User: The target is a RelE-family toxin from a Bacteroidota toxin-antitoxin system: MKVKWAHKAKIDYVDTLSYWKDRNGSTLYPQKIDTAVLKLEKEIAANPYFLAKYNNNLNLYRRSLMRGKYYLYYHIDEYNGVITIARFRSARQIPL
The starting binder is a nanobody: EVQLVESGGGLVQAGGSLRLSCVASGILSDDDVLAWYRQPPGNERDWVATIFREHIFYADSVKGRFTVSRDNAKNTLYLQMNSLEPEDTATYYCWDLDSAIWGQGTLVTVSS

Predicted structure:
Amino acid sequence: MKVKWAHKAKIDYVDTLSYWKDRNGSTLYPQKIDTAVLKLEKEIAANPYFLAKYNNNLNLYRRSLMRGKYYLYYHIDEYNGVITIARFRSARQIPL
Amino acid sequence: EVQLVESGGGLVQAGGSLRLSCVASGILSDDDVLAWYRQPPGNERDWVATIFREHIFYADSVKGRFTVSRDNAKNTLYLQMNSLEPEDTATYYCWDLDSAIWGQGTLVTVSS
């Protein structure tokens, strides 16, 4: 299936990379996040239901990356063959 | 579906410069998260740089030597590579965060 990112999710992602780059003075950790996100995006595109948790209140699926440090939240549109990443959040943030 | 096509690779001497281009088949905007990656021979693909609006992030290994820019009117992402080193030898790829498909890339060979 095709994967797209909602505007808010793009901001979530870039803000996370920026936060760690500024805090660490290095992009080594941002690079780990990038690698993990690319891997997970590929897995979701191939099988969006595998290992996903469903949130009824949000109508969103969730998968974790980096041993539970971050989450991708997404919607599945089977009719159009499109998965939309709605949010990217740290596990330290308040749950959606 | 947006496809990305890389070009501008070639053979260059150490200390030299090269500019890579990435042309999109669709319309690019500042709301796109675009990136450059490289894959050295026999190694995994490494992140090089990401651009989103005014935010630009560089891998530590290329900071100060490489510059990313975008020209939305031409649907083109650029990578200006200066002070090239043999360790920069790789196939270079551009990437859109909304894309799950890698293109062919463009080979850069830096000789000592």
Where do they meet?

Reply: The nanobody covers a strand around target Trp5 and helical surfaces spanning target His7 to Lys21 and Thr27 to Glu41. Both chains are numbered sequentially, without an antibody scheme. All structures and binding effects here are computed predictions, not experimental observations. Each variant carries substitutions in the binder and is compared with the template, the best design so far.

User: Binder Arg53 hydrogen-bonds to target His7. Is the nanobody a worse binder after R53F?

Reply: Yes, it is predicted to bind worse. Phenylalanine only grazes that histidine, so a polar side chain may suit this spot better. The template stays.

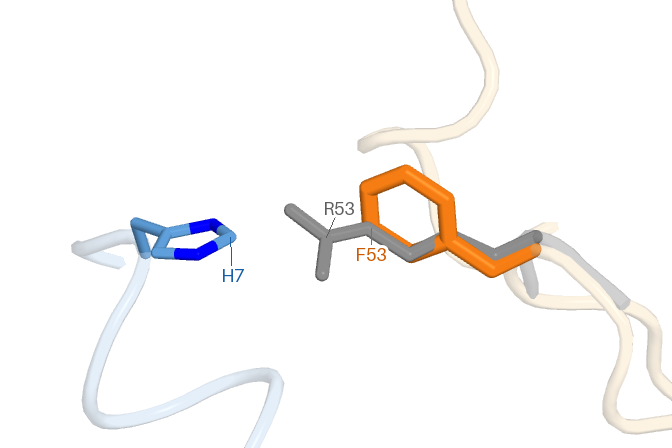
R53F beside target His7, with the old side chain gray, the new one orange and target residues blue. These views use one predicted model apiece and draw its polar contacts as dashes; some don't hold up in repeat predictions, and the text doesn't count them.

User: Binder Phe52 rests on target Lys10, Ile11 and Val14. Binder Tyr58 and Leu97 make backbone hydrogen bonds to target Thr27 and Trp5, respectively. What do F52I, Y58F and L97R do together?

Reply: Predicted binding becomes far weaker, with no reliable placement on the target. Arginine near the positive target Lys10 may be unfavorable, but its effect is not isolated.

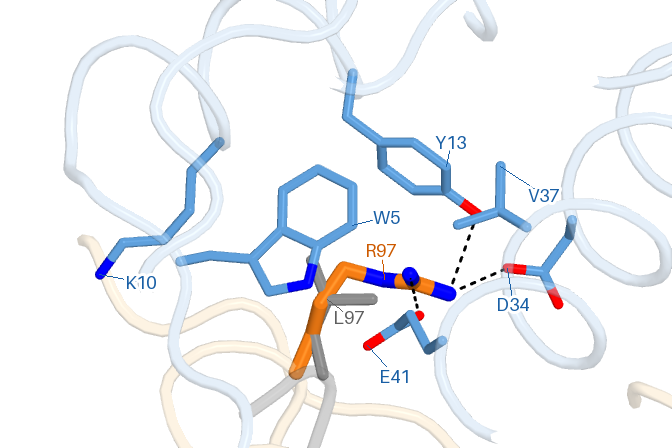
L97R with target Trp5, Lys10 and Tyr13.

User: Binder Trp95 lies against target Leu38, binder Leu97 against target Trp5, and binder Ser99 grazes target Glu41. Would W95L, L97I and S99K tighten or loosen the grip?

Reply: Loosen it greatly, in the prediction. No convincing complex emerges. Losing the broad tryptophan surface is one possible cause among the three changes.

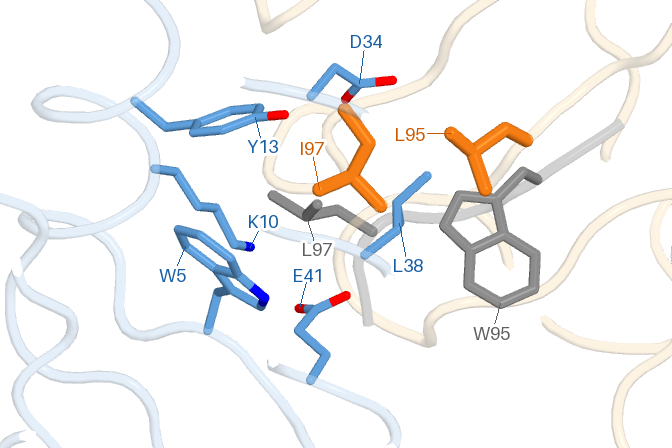
L97I and W95L with target Trp5, Tyr13 and Leu38.

User: Binder Asp31 hydrogen-bonds to target His7 and forms a salt bridge with target Lys10, which binder Val33 also touches. Binder Ala59 brushes target Thr27. With D31T, V33A and A59V, would binding remain the same?

Reply: No, it is expected to fall sharply, and the binder's position becomes uncertain. Removing both a charge partner and packing around that lysine may be responsible.

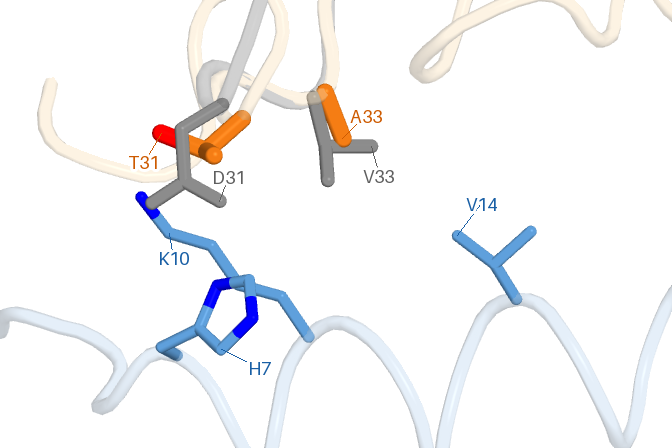
D31T and V33A, laid onto the template's pose, with target His7, Lys10 and Val14.

User: Could F52L with S99I weaken the interaction? The phenylalanine covers target Lys10, Ile11 and Val14, while the serine just reaches target Glu41.

Reply: Yes, the predicted weakening is large. There is no dependable pose, so contacts cannot explain it. The starting design remains the template.

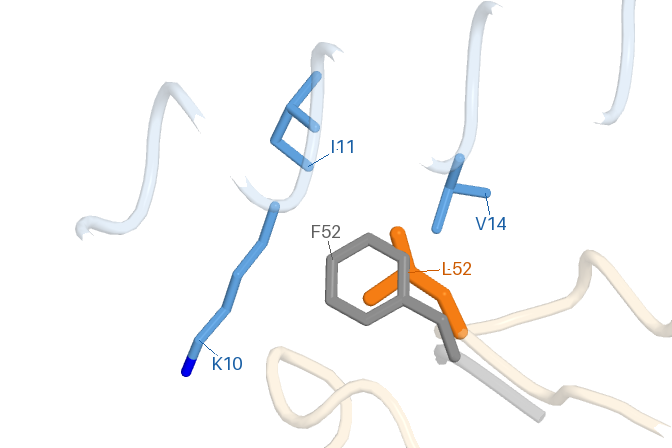
F52L with target Lys10, Ile11 and Val14.

User: Binder His55 leans on target Val14. If H55K were made, would binding suffer?

Reply: No, predicted binding improves, and this becomes the template. Lysine keeps the valine contact and adds a salt bridge to target Asp15, although binder Asp31 loses its packing against target His7. A long chain with a positive tip plausibly suits a hydrophobic patch bordered by an acid.

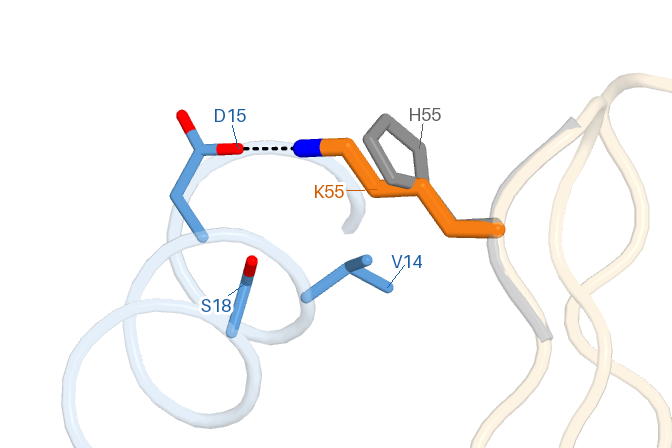
H55K with target Val14, Asp15 and Ser18.

User: Binder Asp98 hydrogen-bonds to the backbone of target Trp5 and pairs with the charge of target Lys10. Is binding worse after D98S?

Reply: No, it is predicted to be about the same, so the template stays. Serine bonds backbone to backbone with the tryptophan and hydrogen-bonds to the lysine, while nearby packing shifts. The salt bridge seems replaceable.

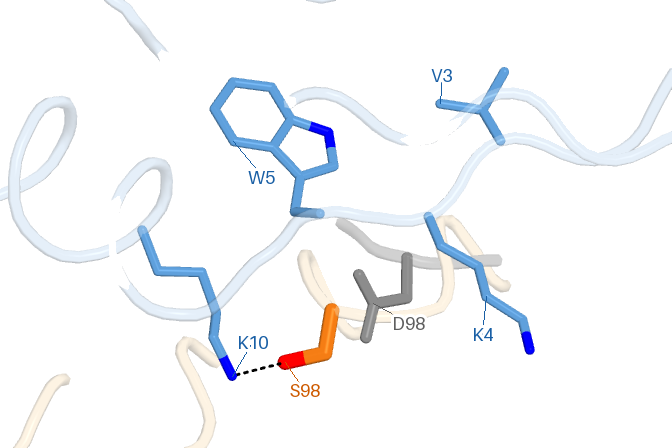
D98S with target Val3, Lys4, Trp5 and Lys10.

User: Binder Phe57 spans target Val14, Leu17, Ser18 and Lys21, and the backbone of binder Tyr58 bonds to target Thr27. What follows from F57H with Y58F?

Reply: Computed binding becomes much weaker, without a trustworthy pose. The more polar histidine may suit this largely hydrophobic patch poorly, though Y58F could contribute.

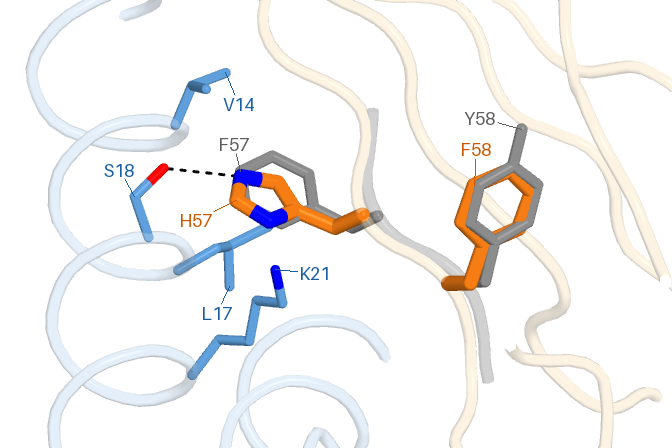
F57H and Y58F with target Val14, Leu17, Ser18 and Lys21.

User: Binder Val33 sits against target Lys10. Would V33F tighten or loosen the grip?

Reply: It is predicted to loosen it greatly. The ring contacts target Tyr13 and Val14 instead, and may be too bulky to sit comfortably against the helix.

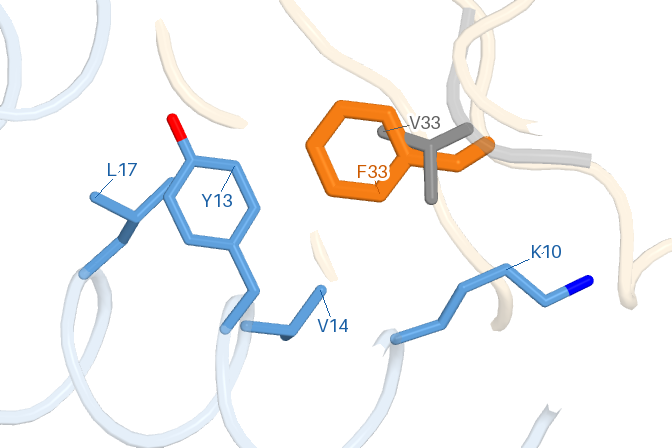
V33F with target Lys10, Tyr13, Val14 and Leu17.

User: Binder Leu97 rests on target Trp5, while binder Ser99 and Ala100 skim target Val3 and Glu41, respectively. With L97M, S99W and A100K, would binding stay the same?

Reply: No, predicted binding decreases. Methionine adds target Tyr13, tryptophan reaches target Lys2 and Lys4, and lysine forms a salt bridge with target Glu41. Binder Phe52 leaves target Lys10, but that also happens with the neutral D98S, so the contacts do not explain the decline.

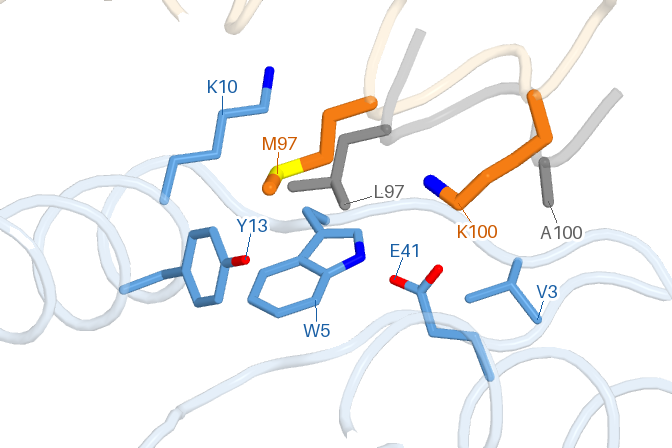
L97M and A100K with target Trp5, Tyr13 and Glu41.

User: Binder Phe52 covers target Lys10, Ile11 and Val14. Binder Leu97 and Asp98 meet target Trp5, the aspartate also pairing with that lysine. Could F52Y, L97D and D98R weaken the interaction?

Reply: Yes, severely, according to the prediction, which finds no settled arrangement. Placing a charge against the tryptophan and a positive group near the lysine could both be costly.

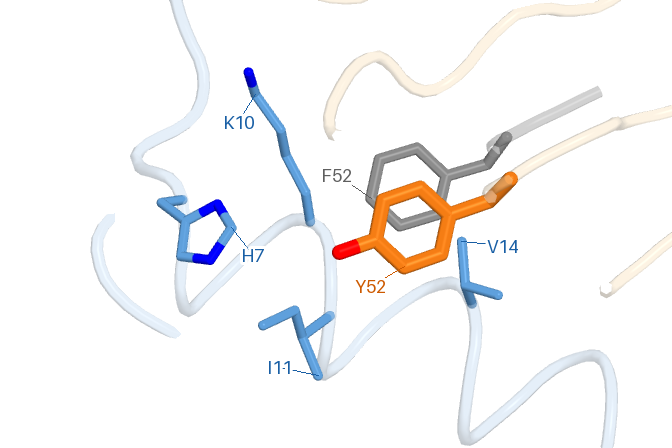
F52Y with target His7, Lys10, Ile11 and Val14.

User: Binder Tyr58 bonds through its backbone to target Thr27, and binder Ser99 grazes target Val3. Would binding suffer with Y58T and S99E?

Reply: No, it is expected to hold steady, and the template stays. Threonine preserves the backbone bond and glutamate only brushes target Glu41, suggesting that neither side chain contributes much.

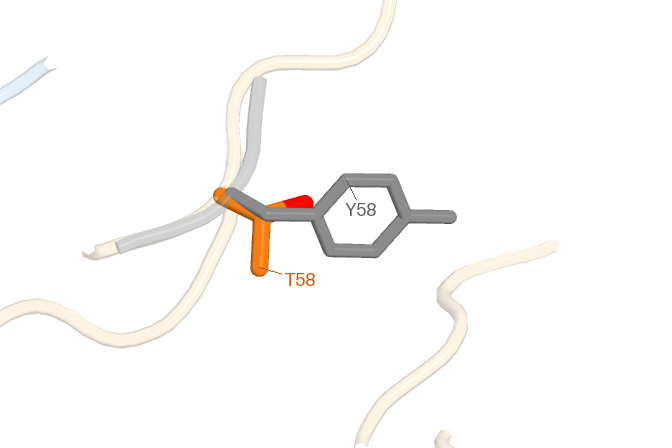
Y58T, with no target residue close enough to draw.

User: With binder Leu97 on target Trp5 and binder Ser99 just reaching target Val3, is the binder worse after L97I and S99F?

Reply: No, modelled binding is similar, and neither is kept. Isoleucine touches target Trp5, Lys10 and Tyr13, while phenylalanine makes only glancing contacts. One branched hydrophobic residue seems able to replace the other, pointing to W95L or S99K in the earlier variant containing L97I.

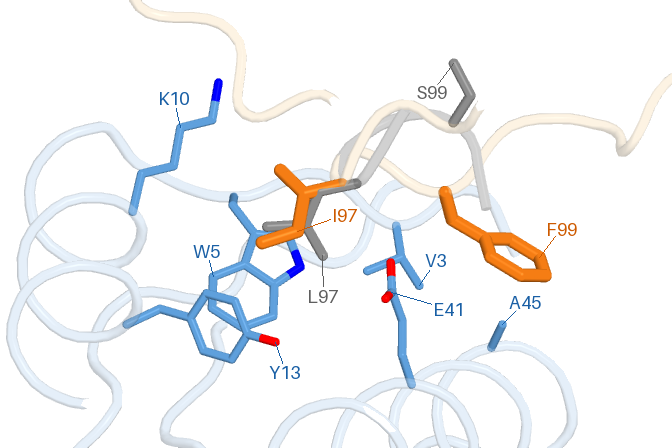
L97I and S99F with target Val3, Trp5, Lys10, Tyr13 and Glu41.

User: Binder Lys55 engages target Val14 and Asp15, binder Tyr58 target Thr27, and binder Leu97 target Trp5. What consequence do K55G, Y58R and L97P have?

Reply: Predicted binding becomes far weaker, and the pose is unresolved. Glycine removes the lysine's side chain, and proline may distort the CDR3 loop, but their shares are unknown.

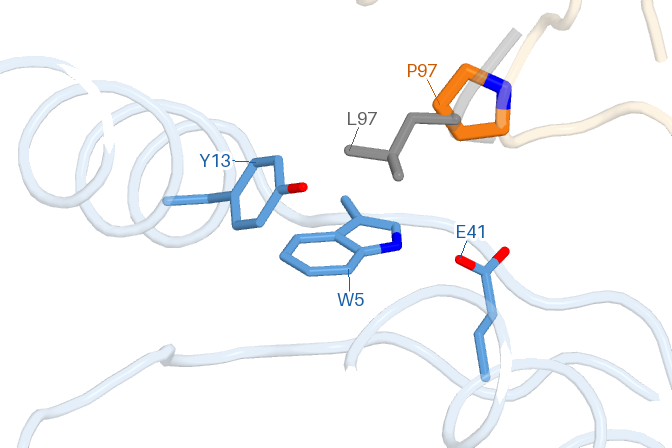
L97P, laid onto the template's pose, with target Trp5, Tyr13 and Glu41.

User: Binder Phe57 lies across target Val14, Leu17, Ser18 and Lys21, and binder Asp98 holds target Trp5 and Lys10. Would F57L with D98S tighten or loosen the grip?

Reply: Tighten it, by prediction, and both enter the template. Leucine contacts target Leu17 and Lys21, while serine hydrogen-bonds to target Trp5 and Lys10. Since D98S alone is neutral, F57L probably supplies the gain, perhaps because a smaller hydrophobic group fits more easily.

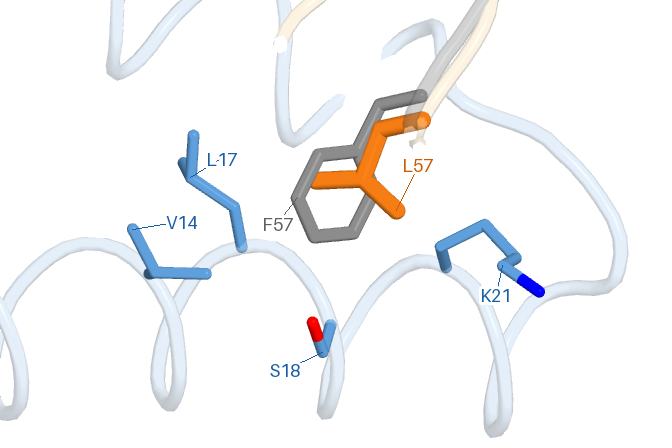
F57L with target Val14, Leu17, Ser18 and Lys21.

User: Binder Asp31 bonds to target His7 and Lys10, and binder Ala59 skims target Thr27. If D31Y and A59L were the only differences, would binding remain the same?

Reply: No, computed binding decreases. Tyrosine rests on the histidine and keeps a backbone bond to the lysine, while leucine hardly engages. Losing the aspartate's salt bridge and its hydrogen bond to the histidine may be the cost.

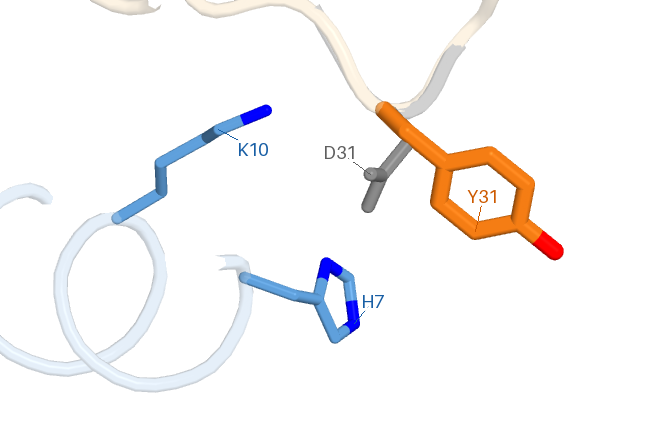
D31Y with target His7 and Lys10.

User: Binder Phe52 now touches target Ile11 and Val14, binder Ser98 bonds to target Trp5 and Lys10, and binder Ala100 meets target Val3. Could F52S, S98G and A100S weaken the interaction?

Reply: Unlikely; they are predicted to strengthen it, and all three join the template. Binder Ser52 retains target Val14, binder Gly98 keeps the backbone bond to target Trp5, and binder Ser100 hydrogen-bonds to target Glu41 and the backbone of target Val3. Binder Asp31 and Lys55 gain packing, though binder Arg53 loses its bond to target His7. The new bonds and reduced bulk may help, but no substitution can be credited alone.

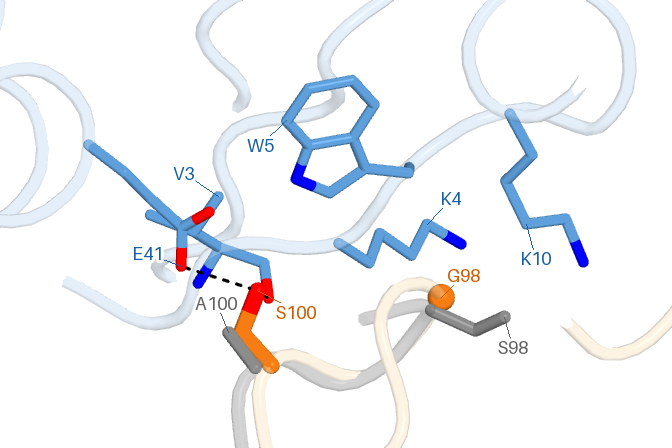
S98G and A100S with target Val3, Trp5, Lys10 and Glu41.

User: Binder Asp31 rests on target His7 with a backbone bond to target Lys10, and binder Leu57 covers target Leu17, Ser18 and Lys21. Would binding suffer with D31F and L57T?

Reply: Yes, predicted binding suffers badly. Phenylalanine keeps only target His7, threonine keeps only target Lys21, and binder Tyr58 loses its bond to target Thr27. Thinning contacts in two regions at once probably accounts for it.

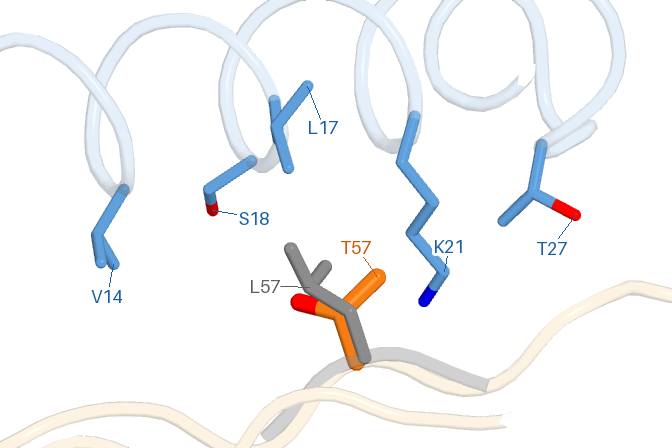
L57T with target Leu17, Ser18, Lys21 and Thr27.

User: Binder Ser52 touches target Val14, binder Gly98 pairs with the backbone of target Trp5, and binder Ser99 grazes target Val3. Is the binder worse after S52L, G98D and S99R?

Reply: Yes, it is expected to bind worse. Those contacts persist and aspartate adds a salt bridge to target Lys10, but binder Asp31 and Lys55 lose their packing. The larger side chains may hold the neighboring loops off the helix.

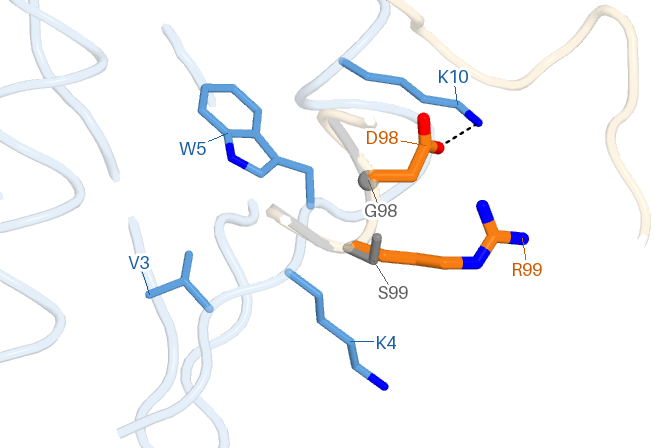
G98D and S99R with target Val3, Lys4, Trp5 and Lys10.

User: Which design is best overall?

Reply: The one carrying F52S, H55K, F57L, D98G and A100S relative to the start. It is predicted to bind far better, with a confidently modelled interface.
Its sequence is: EVQLVESGGGLVQAGGSLRLSCVASGILSDDDVLAWYRQPPGNERDWVATISREKILYADSVKGRFTVSRDNAKNTLYLQMNSLEPEDTATYYCWDLGSSIWGQGTLVTVSS

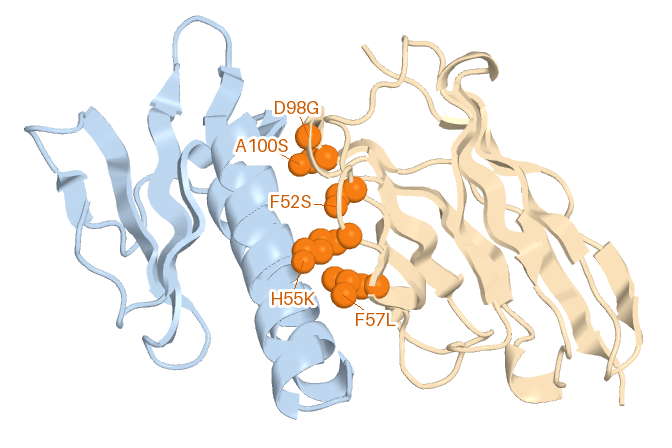
The final complex, with the target pale blue, the binder pale orange and side chains that differ from the start as orange spheres.

User: What does this target want from a binder?

Reply: Along the helix from target His7 to Lys21, the predictions favor binder Asp31 over an aromatic residue, a compact Val33, a long, positive Lys55 and an aliphatic Leu57. The salt bridges of binder Asp31 and Lys55 are absent from the final model, so charge pairing may be only part of their value.

Near the target strand, they favor leucine or isoleucine at binder position 97 against target Trp5 and Tyr13, backbone pairing at 98, and a small hydrogen-bonding residue at 100. Binder Gly98 and Ser100 are favored as a set with Ser52. The side chains at binder positions 58 and 99 tolerate some change.

The framework also carries the modelled interface: binder Tyr37 and Trp102 join CDR3's Trp95 around target Leu38, binder Trp47 covers target Thr27, Gln31 and Asp34, and binder Asp60 bonds to target Ser26 and Thr27. None of these is varied alone.

The predictions disfavor phenylalanine at binder position 33 or 53 and, less certainly because other substitutions accompany them, polar residues at 57 and charge or proline at 97. Overall, they seem to reward close fit more than added bulk or extra salt bridges.